Nanobody edits against the bacterial plasmid maintenance system killer protein

Target, plasmid maintenance system killer protein: MATESDEASPQGPDQERAPPLYRDKRTARFANGERVREFQAFEEQAKKRLLILSAAVSRQGLMLLPSNRFEALGGDRKGQFSIRINQQWRICFEWPERSPRPFNIEIVDYH

Starting nanobody binder, numbered sequentially: QVQLVETGGGLVQAGGSLRLSCAASGNISNILAMGWYRQAPGKQRELVAAIDSLGGTKYADSVQGRFTISRDNAKNAVYLQMNSLTPEDTAVYFCNARALVTLLTLVVVDYWGQGTQVTVSS

Predicted starting complex, target first:
Amino acid sequence: MATESDEASPQGPDQERAPPLYRDKRTARFANGERVREFQAFEEQAKKRLLILSAAVSRQGLMLLPSNRFEALGGDRKGQFSIRINQQWRICFEWPERSPRPFNIEIVDYH
Amino acid sequence: QVQLVETGGGLVQAGGSLRLSCAASGNISNILAMGWYRQAPGKQRELVAAIDSLGGTKYADSVQGRFTISRDNAKNAVYLQMNSLTPEDTAVYFCNARALVTLLTLVVVDYWGQGTQVTVSS
Repeated sequence: MATESDEASPQGPDQERAPPLYRDKRTARFANGERVREFQAFEEQAKKRLLILSAAVSRQGLMLLPSNRFEALGGDRKGQFSIRINQQWRICFEWPERSPRPFNIEIVDYH
Repeated sequence: QVQLVETGGGLVQAGGSLRLSCAASGNISNILAMGWYRQAPGKQRELVAAIDSLGGTKYADSVQGRFTISRDNAKNAVYLQMNSLTPEDTAVYFCNARALVTLLTLVVVDYWGQGTQVTVSS
């Protein structure tokens, strides 16, 4: 019995979501407009920072805004980057040079 | 609904310059970033340059140093200054806007202009 391999034709830039845009369910729910209990105390700050990330066309652009405090991460998060929501919470994400957008986006309690 | 209108294309000799303009209208408050793509016959559409609301830019390697993207937020317009043009730059150039579907989510969609032809002769 023949099995069929997944065949995908390139279309063009995908400007919509591609899995996995968000690393976890609570970040995805929050980005979709749902209230998330764990984010309640800084909800407006998180929304603004997520919007800034969503609008960026390059990692260089994120560096232009000092309040992002853009950082390349190490250790268990090597290969990730962060921008800050506040002194404790960050948005972590991956963004290889060839990727048109960031992915595995996560709101993280980061001391 | 976002509408994009390109101007500035045309025929130019190698080594010359052109400036493309793109004006956005409609529901423009949802626009996050704007840019230019190009498509030559028989080739895939490729990114040329993009600019976001923070002033961040991205350029294709093939145009870095020769092309400059800029924007005028008051007019909701972007510009592409193209210098040192070569025949390999010949293509239809499309304006692009990346915008939120709604202000309640971070789902984005692309809007495209109809394209403007740029032809660089030897």

All structures and changes in binding were computed, not measured.

(1) The binder with V108K+V109A was a stronger predicted hit than the starting design and became the parent. Neither CDR3 valine had held a steady contact. Lys108 formed a hydrogen bond to the backbone of target Ser54, while Ala109 remained unengaged. Because the edits came together, neither could be credited alone.

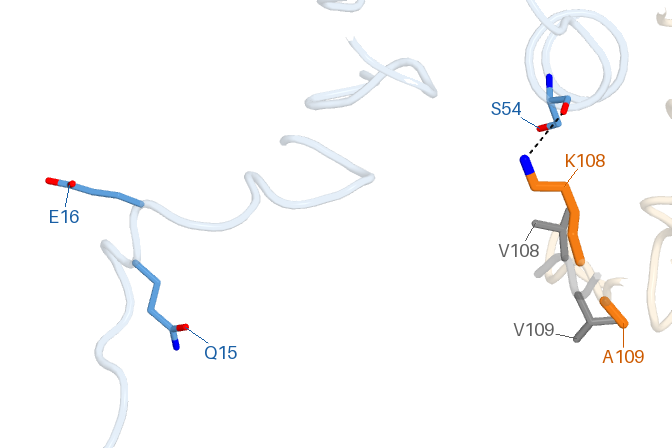
V108K+V109A with target Gln15, Glu16 and Ser54, showing old side chains in gray, new ones in orange and target residues in blue. Each close-up shows one of several predicted models, with close polar atoms joined by dashes; only those that persist from model to model count as bonds in the text.

(2) The A50T+T57K mutant lost much of its predicted affinity and was dropped. In the parent's CDR2, Ala50 lay against target Val57, and Thr57 made a backbone hydrogen bond to target Ser58. The mutant could not be placed reliably. Either larger side chain may have crowded this target loop.

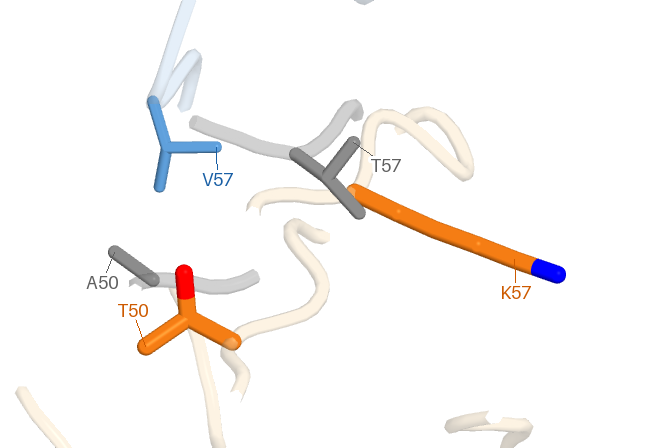
A50T+T57K with target Val57.

(3) Far weaker binding was computed for L32I+D52T, and the parent was kept. Leu32 in CDR1 had touched target Ala55, while Asp52 in CDR2 had rested against target Ala56 and Val57, hydrogen bonding to the latter's backbone. No dependable binding mode emerged. Both new residues branch near the backbone, which may have hindered a close fit.

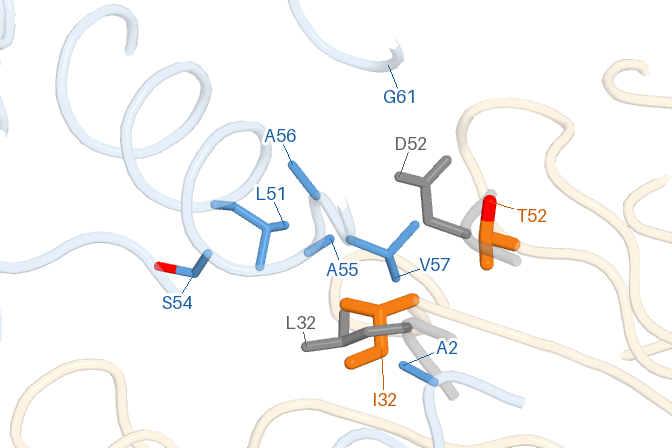
L32I+D52T with target Leu51, Ala55, Ala56 and Val57.

(4) With K108G, predicted affinity stayed about where it was, and Lys108 was retained. Glycine lost the hydrogen bond to target Ser54, but binder Leu32 gained contact with that serine, and binder Arg98 met the like-charged target Arg101. The lysine's bond therefore appeared dispensable, or was offset by these adjustments.

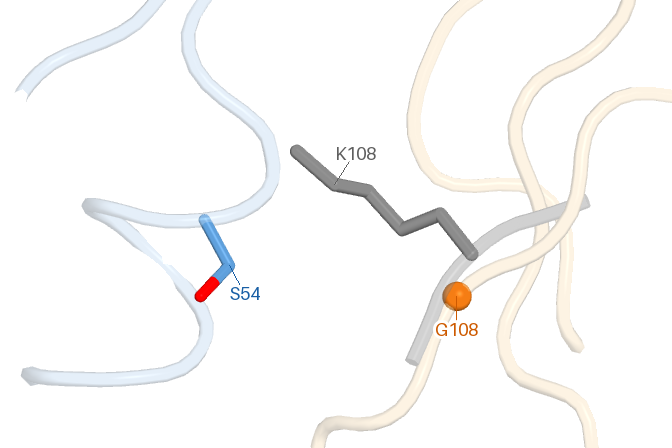
K108G with target Ser54.

(5) Of the parent and the T57P+T105S mutant, the better predicted binder was the parent, by far. Pro57 lost the backbone hydrogen bond to target Ser58 and only grazed that loop, whereas Ser105 preserved the contact with target Asn32. Proline, which restricts the backbone and lacks an amide hydrogen, was the likelier cause, although it was not tested alone.

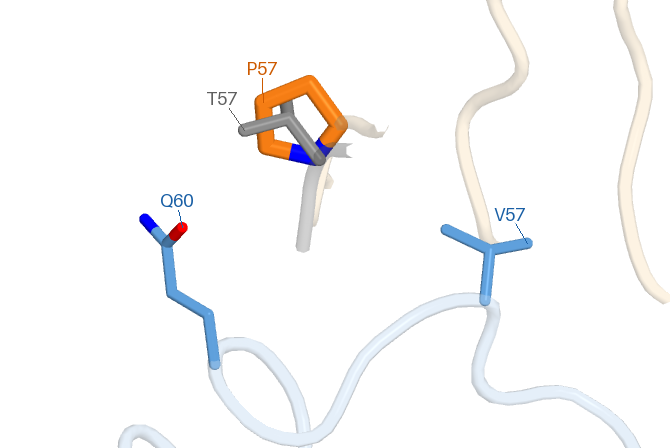
T57P with target Val57 and Gln60.

(6) S53I enhanced predicted binding and was carried forward. Ser53 in CDR2 had scarcely reached target Ala55, whereas Ile53 settled against it. A larger nonpolar side chain probably covered the alanine's methyl group better. The gain came even though binder Leu54 lost contact with target Leu65.

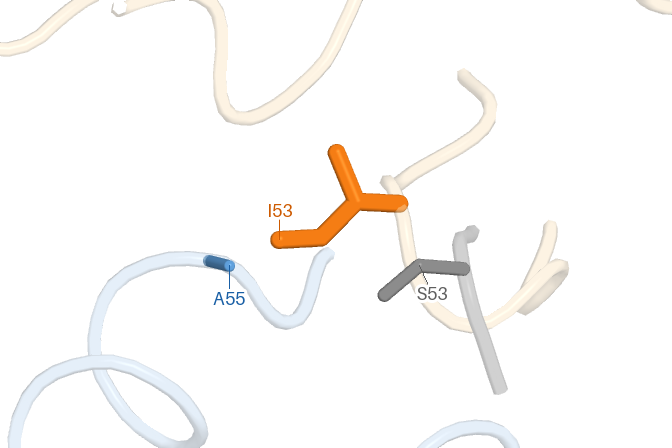
S53I with target Ala55.

(7) The binder with D52E was a far weaker predicted hit than the parent. Asp52 had fitted against target Ala56 and Val57 and bonded to the Val57 backbone, but the mutant had no reliable placement. Glutamate keeps the charge and adds one methylene group, suggesting that side-chain length was critical here.

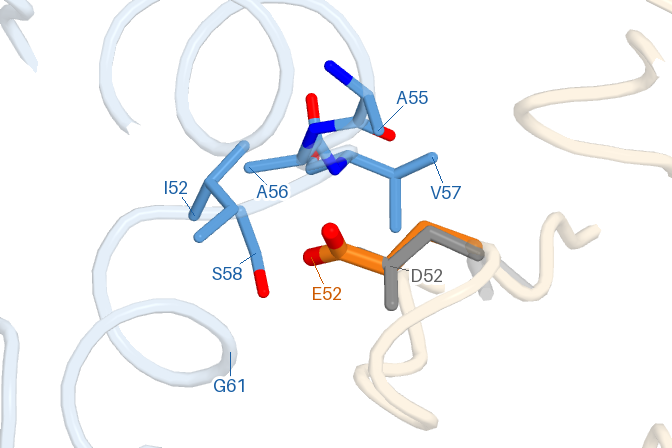
D52E laid onto the parent's pose, with target Ala55, Ala56, Val57 and Ser58.

(8) The L32R+I51Y mutant lost predicted affinity and was discarded. Leu32 had contacted target Leu51 and Ala55, but Arg32 kept only Ala55. Binder Ile51 had brushed target Val57, and Tyr51 found no steady partner. Binder Leu106 also lost target Leu51. Poorer coverage of that nonpolar residue may have outweighed new contacts from binder Leu54 to target Ala56 and Gly61, and from binder Thr57 to target Gln60.

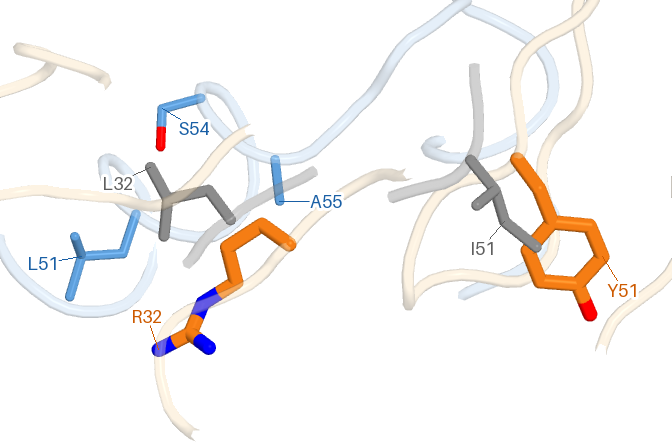
L32R+I51Y with target Leu51, Ser54 and Ala55.

(9) Weaker binding was computed for K58L+R98M, so the parent stood. Leu58 lay against target Val57 as Lys58 had, and Met98 skimmed target Ser54 where Arg98 had held no steady contact. The pair removed two positive charges, but the contacts did not explain the loss.

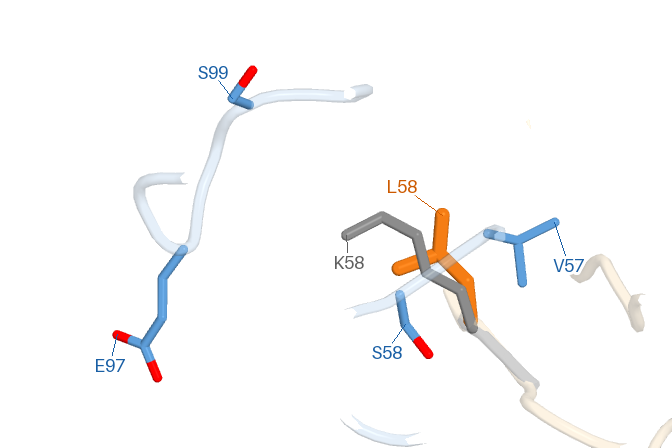
K58L with target Val57, Ser58, Glu97 and Ser99.

(10) With D52W+V107H, predicted affinity fell sharply, and neither edit was kept. Asp52 had engaged target Ala56 and Val57, while Val107 had only marginal contact with target Glu7 and Asn32. The mutant gave no trustworthy complex. Given the result for D52E, the bulky tryptophan was the main suspect, though His107 may have contributed.

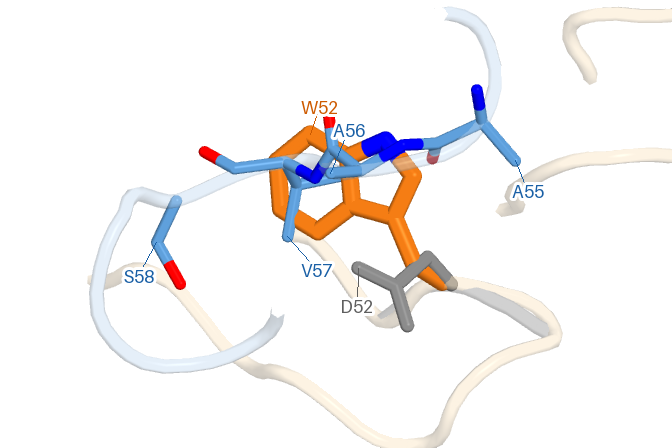
D52W laid onto the parent's pose, with target Ala55, Ala56, Val57 and Ser58.

(11) Of the parent and the L54I mutant, the better predicted binder was the mutant, which became the new parent. Leu54 had contacted target Ile52, and Ile54 kept that contact while adding target Leu65. The isomers are equal in size, so the shifted branch probably fitted better between these two nonpolar helix residues.

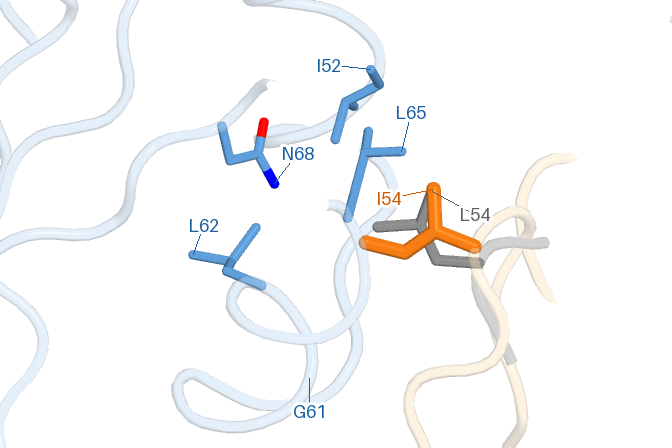
L54I with target Ile52, Gly61, Leu62, Leu65 and Asn68.

(12) A33R+L104F diminished predicted binding and was dropped. Both positions had been peripheral and gained contact, Arg33 with target Val57 and Phe104 with target Asn32 and Gly33. However, binder Leu100 parted from target Leu51, and binder Leu106 lost its packing and backbone hydrogen bond with target Ala31. The added bulk may have displaced more valuable CDR3 contacts.

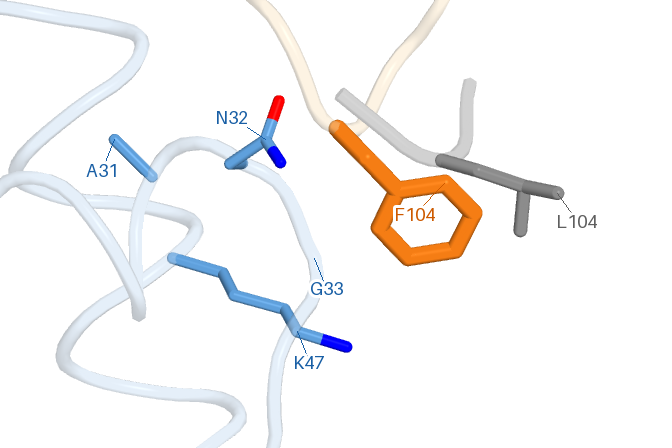
L104F with target Ala31, Asn32, Gly33 and Lys47.

(13) The binder with I53T was a weaker predicted hit than the parent, so Ile53 stayed. Threonine, like the original serine, hardly reached target Ala55. Both smaller, polar residues thus fared worse than isoleucine, supporting a role for nonpolar packing at this position.

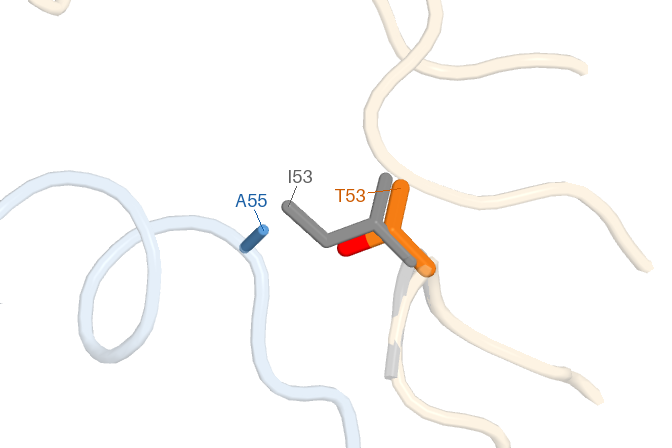
I53T with target Ala55.

(14) The G56A+L104P mutant lost predicted affinity heavily and was discarded. Gly56 had lightly touched target Val57, Ser58, Gly61 and Leu64, as Leu104 had target Gly33. The mutant's placement was uncertain. An added methyl group could have crowded CDR2, or proline could have distorted CDR3, but the effects were not separated.

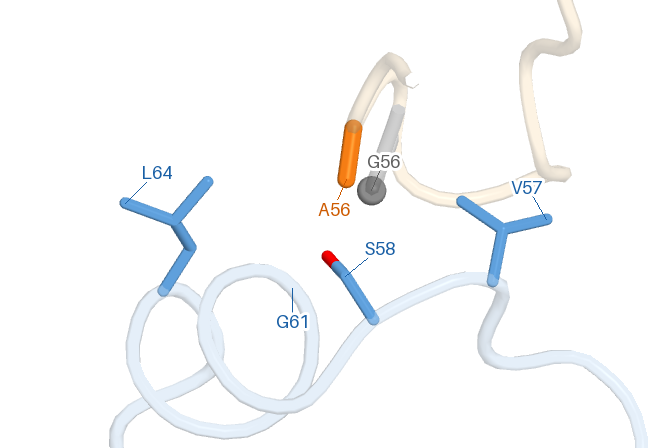
G56A with target Val57, Ser58, Gly61 and Leu64.

(15) Essentially unaltered binding was computed for I51L, and the parent kept Ile51. Both side chains made only glancing contact with target Val57, consistent with a conservative exchange at a position that contributed little directly.

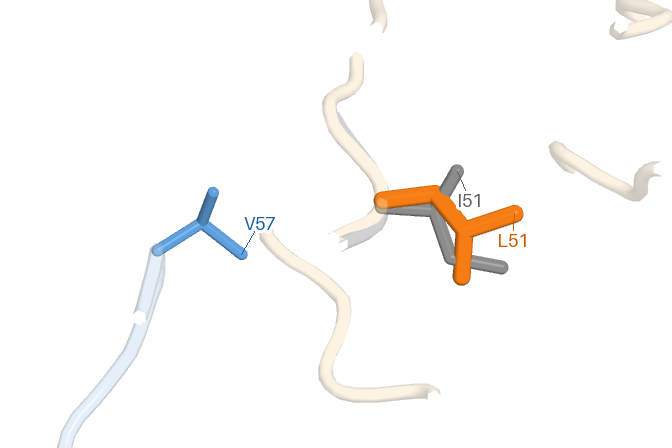
I51L with target Val57.

(16) With I54L+A109H, predicted affinity fell, and the parent was retained. Leu54 kept target Ile52 but traded target Leu65 for Gly61 and Leu62. His109 lost the faint contacts of Ala109 with target Thr3 and Ser5. The binder shifted, its Thr57 gaining a backbone hydrogen bond to target Gln60 and its Lys108 leaning on target Ser54. The loss agreed with the earlier preference for Ile54, although the histidine's share was unknown.

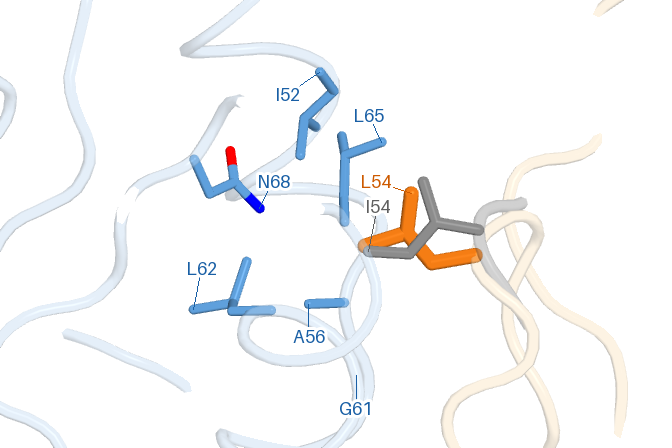
I54L with target Ile52, Gly61, Leu62 and Leu65.

(17) Of the parent and the L106V mutant, the parent was predicted to bind better. Leu106 had nestled among target Ala31, Leu50 and Leu51, with a backbone-to-backbone hydrogen bond to Ala31. Val106 contacted only target Ser54, and binder Leu104 gained target Gly33. Valine was probably too short to fill the nonpolar patch and hold the backbone in place.

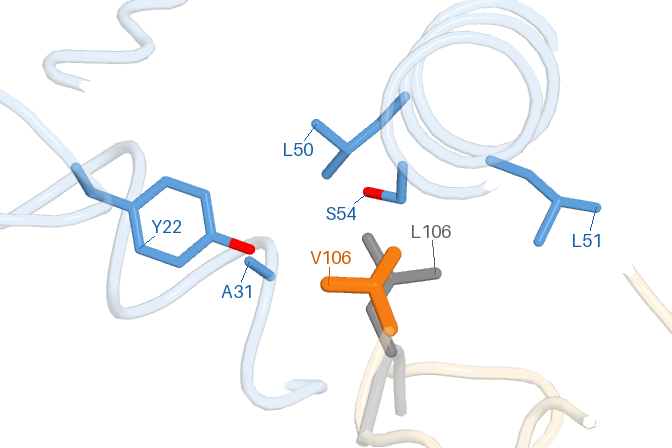
L106V with target Ala31, Leu50, Leu51 and Ser54.

(18) D52F greatly diminished predicted binding and was not kept. No reliable complex was obtained. Phenylalanine cannot reproduce the aspartate's hydrogen bond to the backbone of target Val57, and its ring was probably too large for the space beside target Ala56.

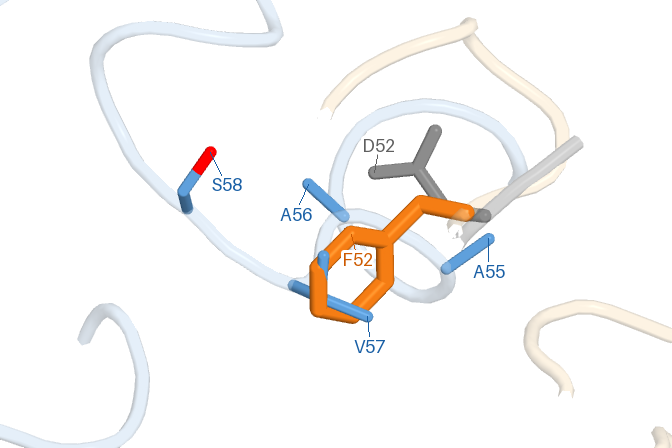
D52F laid onto the parent's pose, with target Ala55, Ala56, Val57 and Ser58.

The best design carried S53I+L54I+V108K+V109A. It was predicted to bind far better than the starting nanobody, and its interface was modelled with confidence.

Final sequence: QVQLVETGGGLVQAGGSLRLSCAASGNISNILAMGWYRQAPGKQRELVAAIDIIGGTKYADSVQGRFTISRDNAKNAVYLQMNSLTPEDTAVYFCNARALVTLLTLVKADYWGQGTQVTVSS

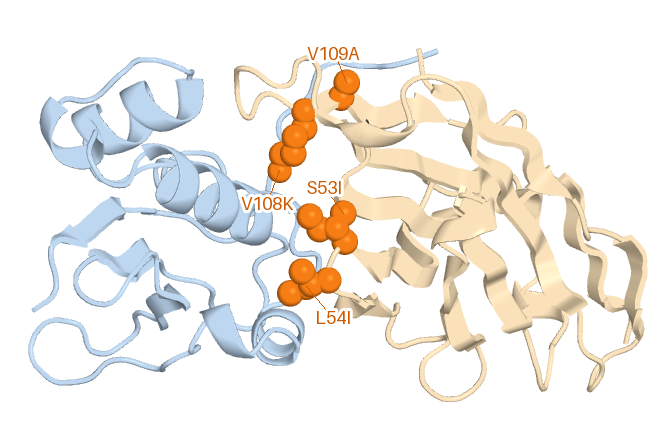
The final complex, with the target in pale blue, the binder in pale orange and side chains that differ from the start as orange spheres.

The predictions favored a CDR2 fitted closely to target Ala55 through Ser58. On the binder, they called for Asp52 bonding to the target Val57 backbone, Ile53 covering target Ala55, and Ile54 bridging target Ile52 and Leu65. Binder Ala50 and Lys58 lay against target Val57, and the binder Thr57 backbone bonded to target Ser58.

They also favored nonpolar coverage of target Leu51, supplied by binder Leu32, Leu100 and Leu106, with Leu106 also reaching target Ala31 and Leu50. Binder Thr105 met target Asn32. Binder Lys108, Asp110 and Tyr111 lined the target's N-terminus at Ser5, Thr3 and Ala2, the first two through backbone hydrogen bonds, although glycine had served about equally at position 108 in an earlier parent.

The predictions disfavored every mutant that replaced binder Asp52, as well as small polar residues at 53, leucine at 54 and valine at 106. With less certainty, because the edits were paired, they also argued against proline at 57 or 104 and added bulk at 32, 33, 50 or 56.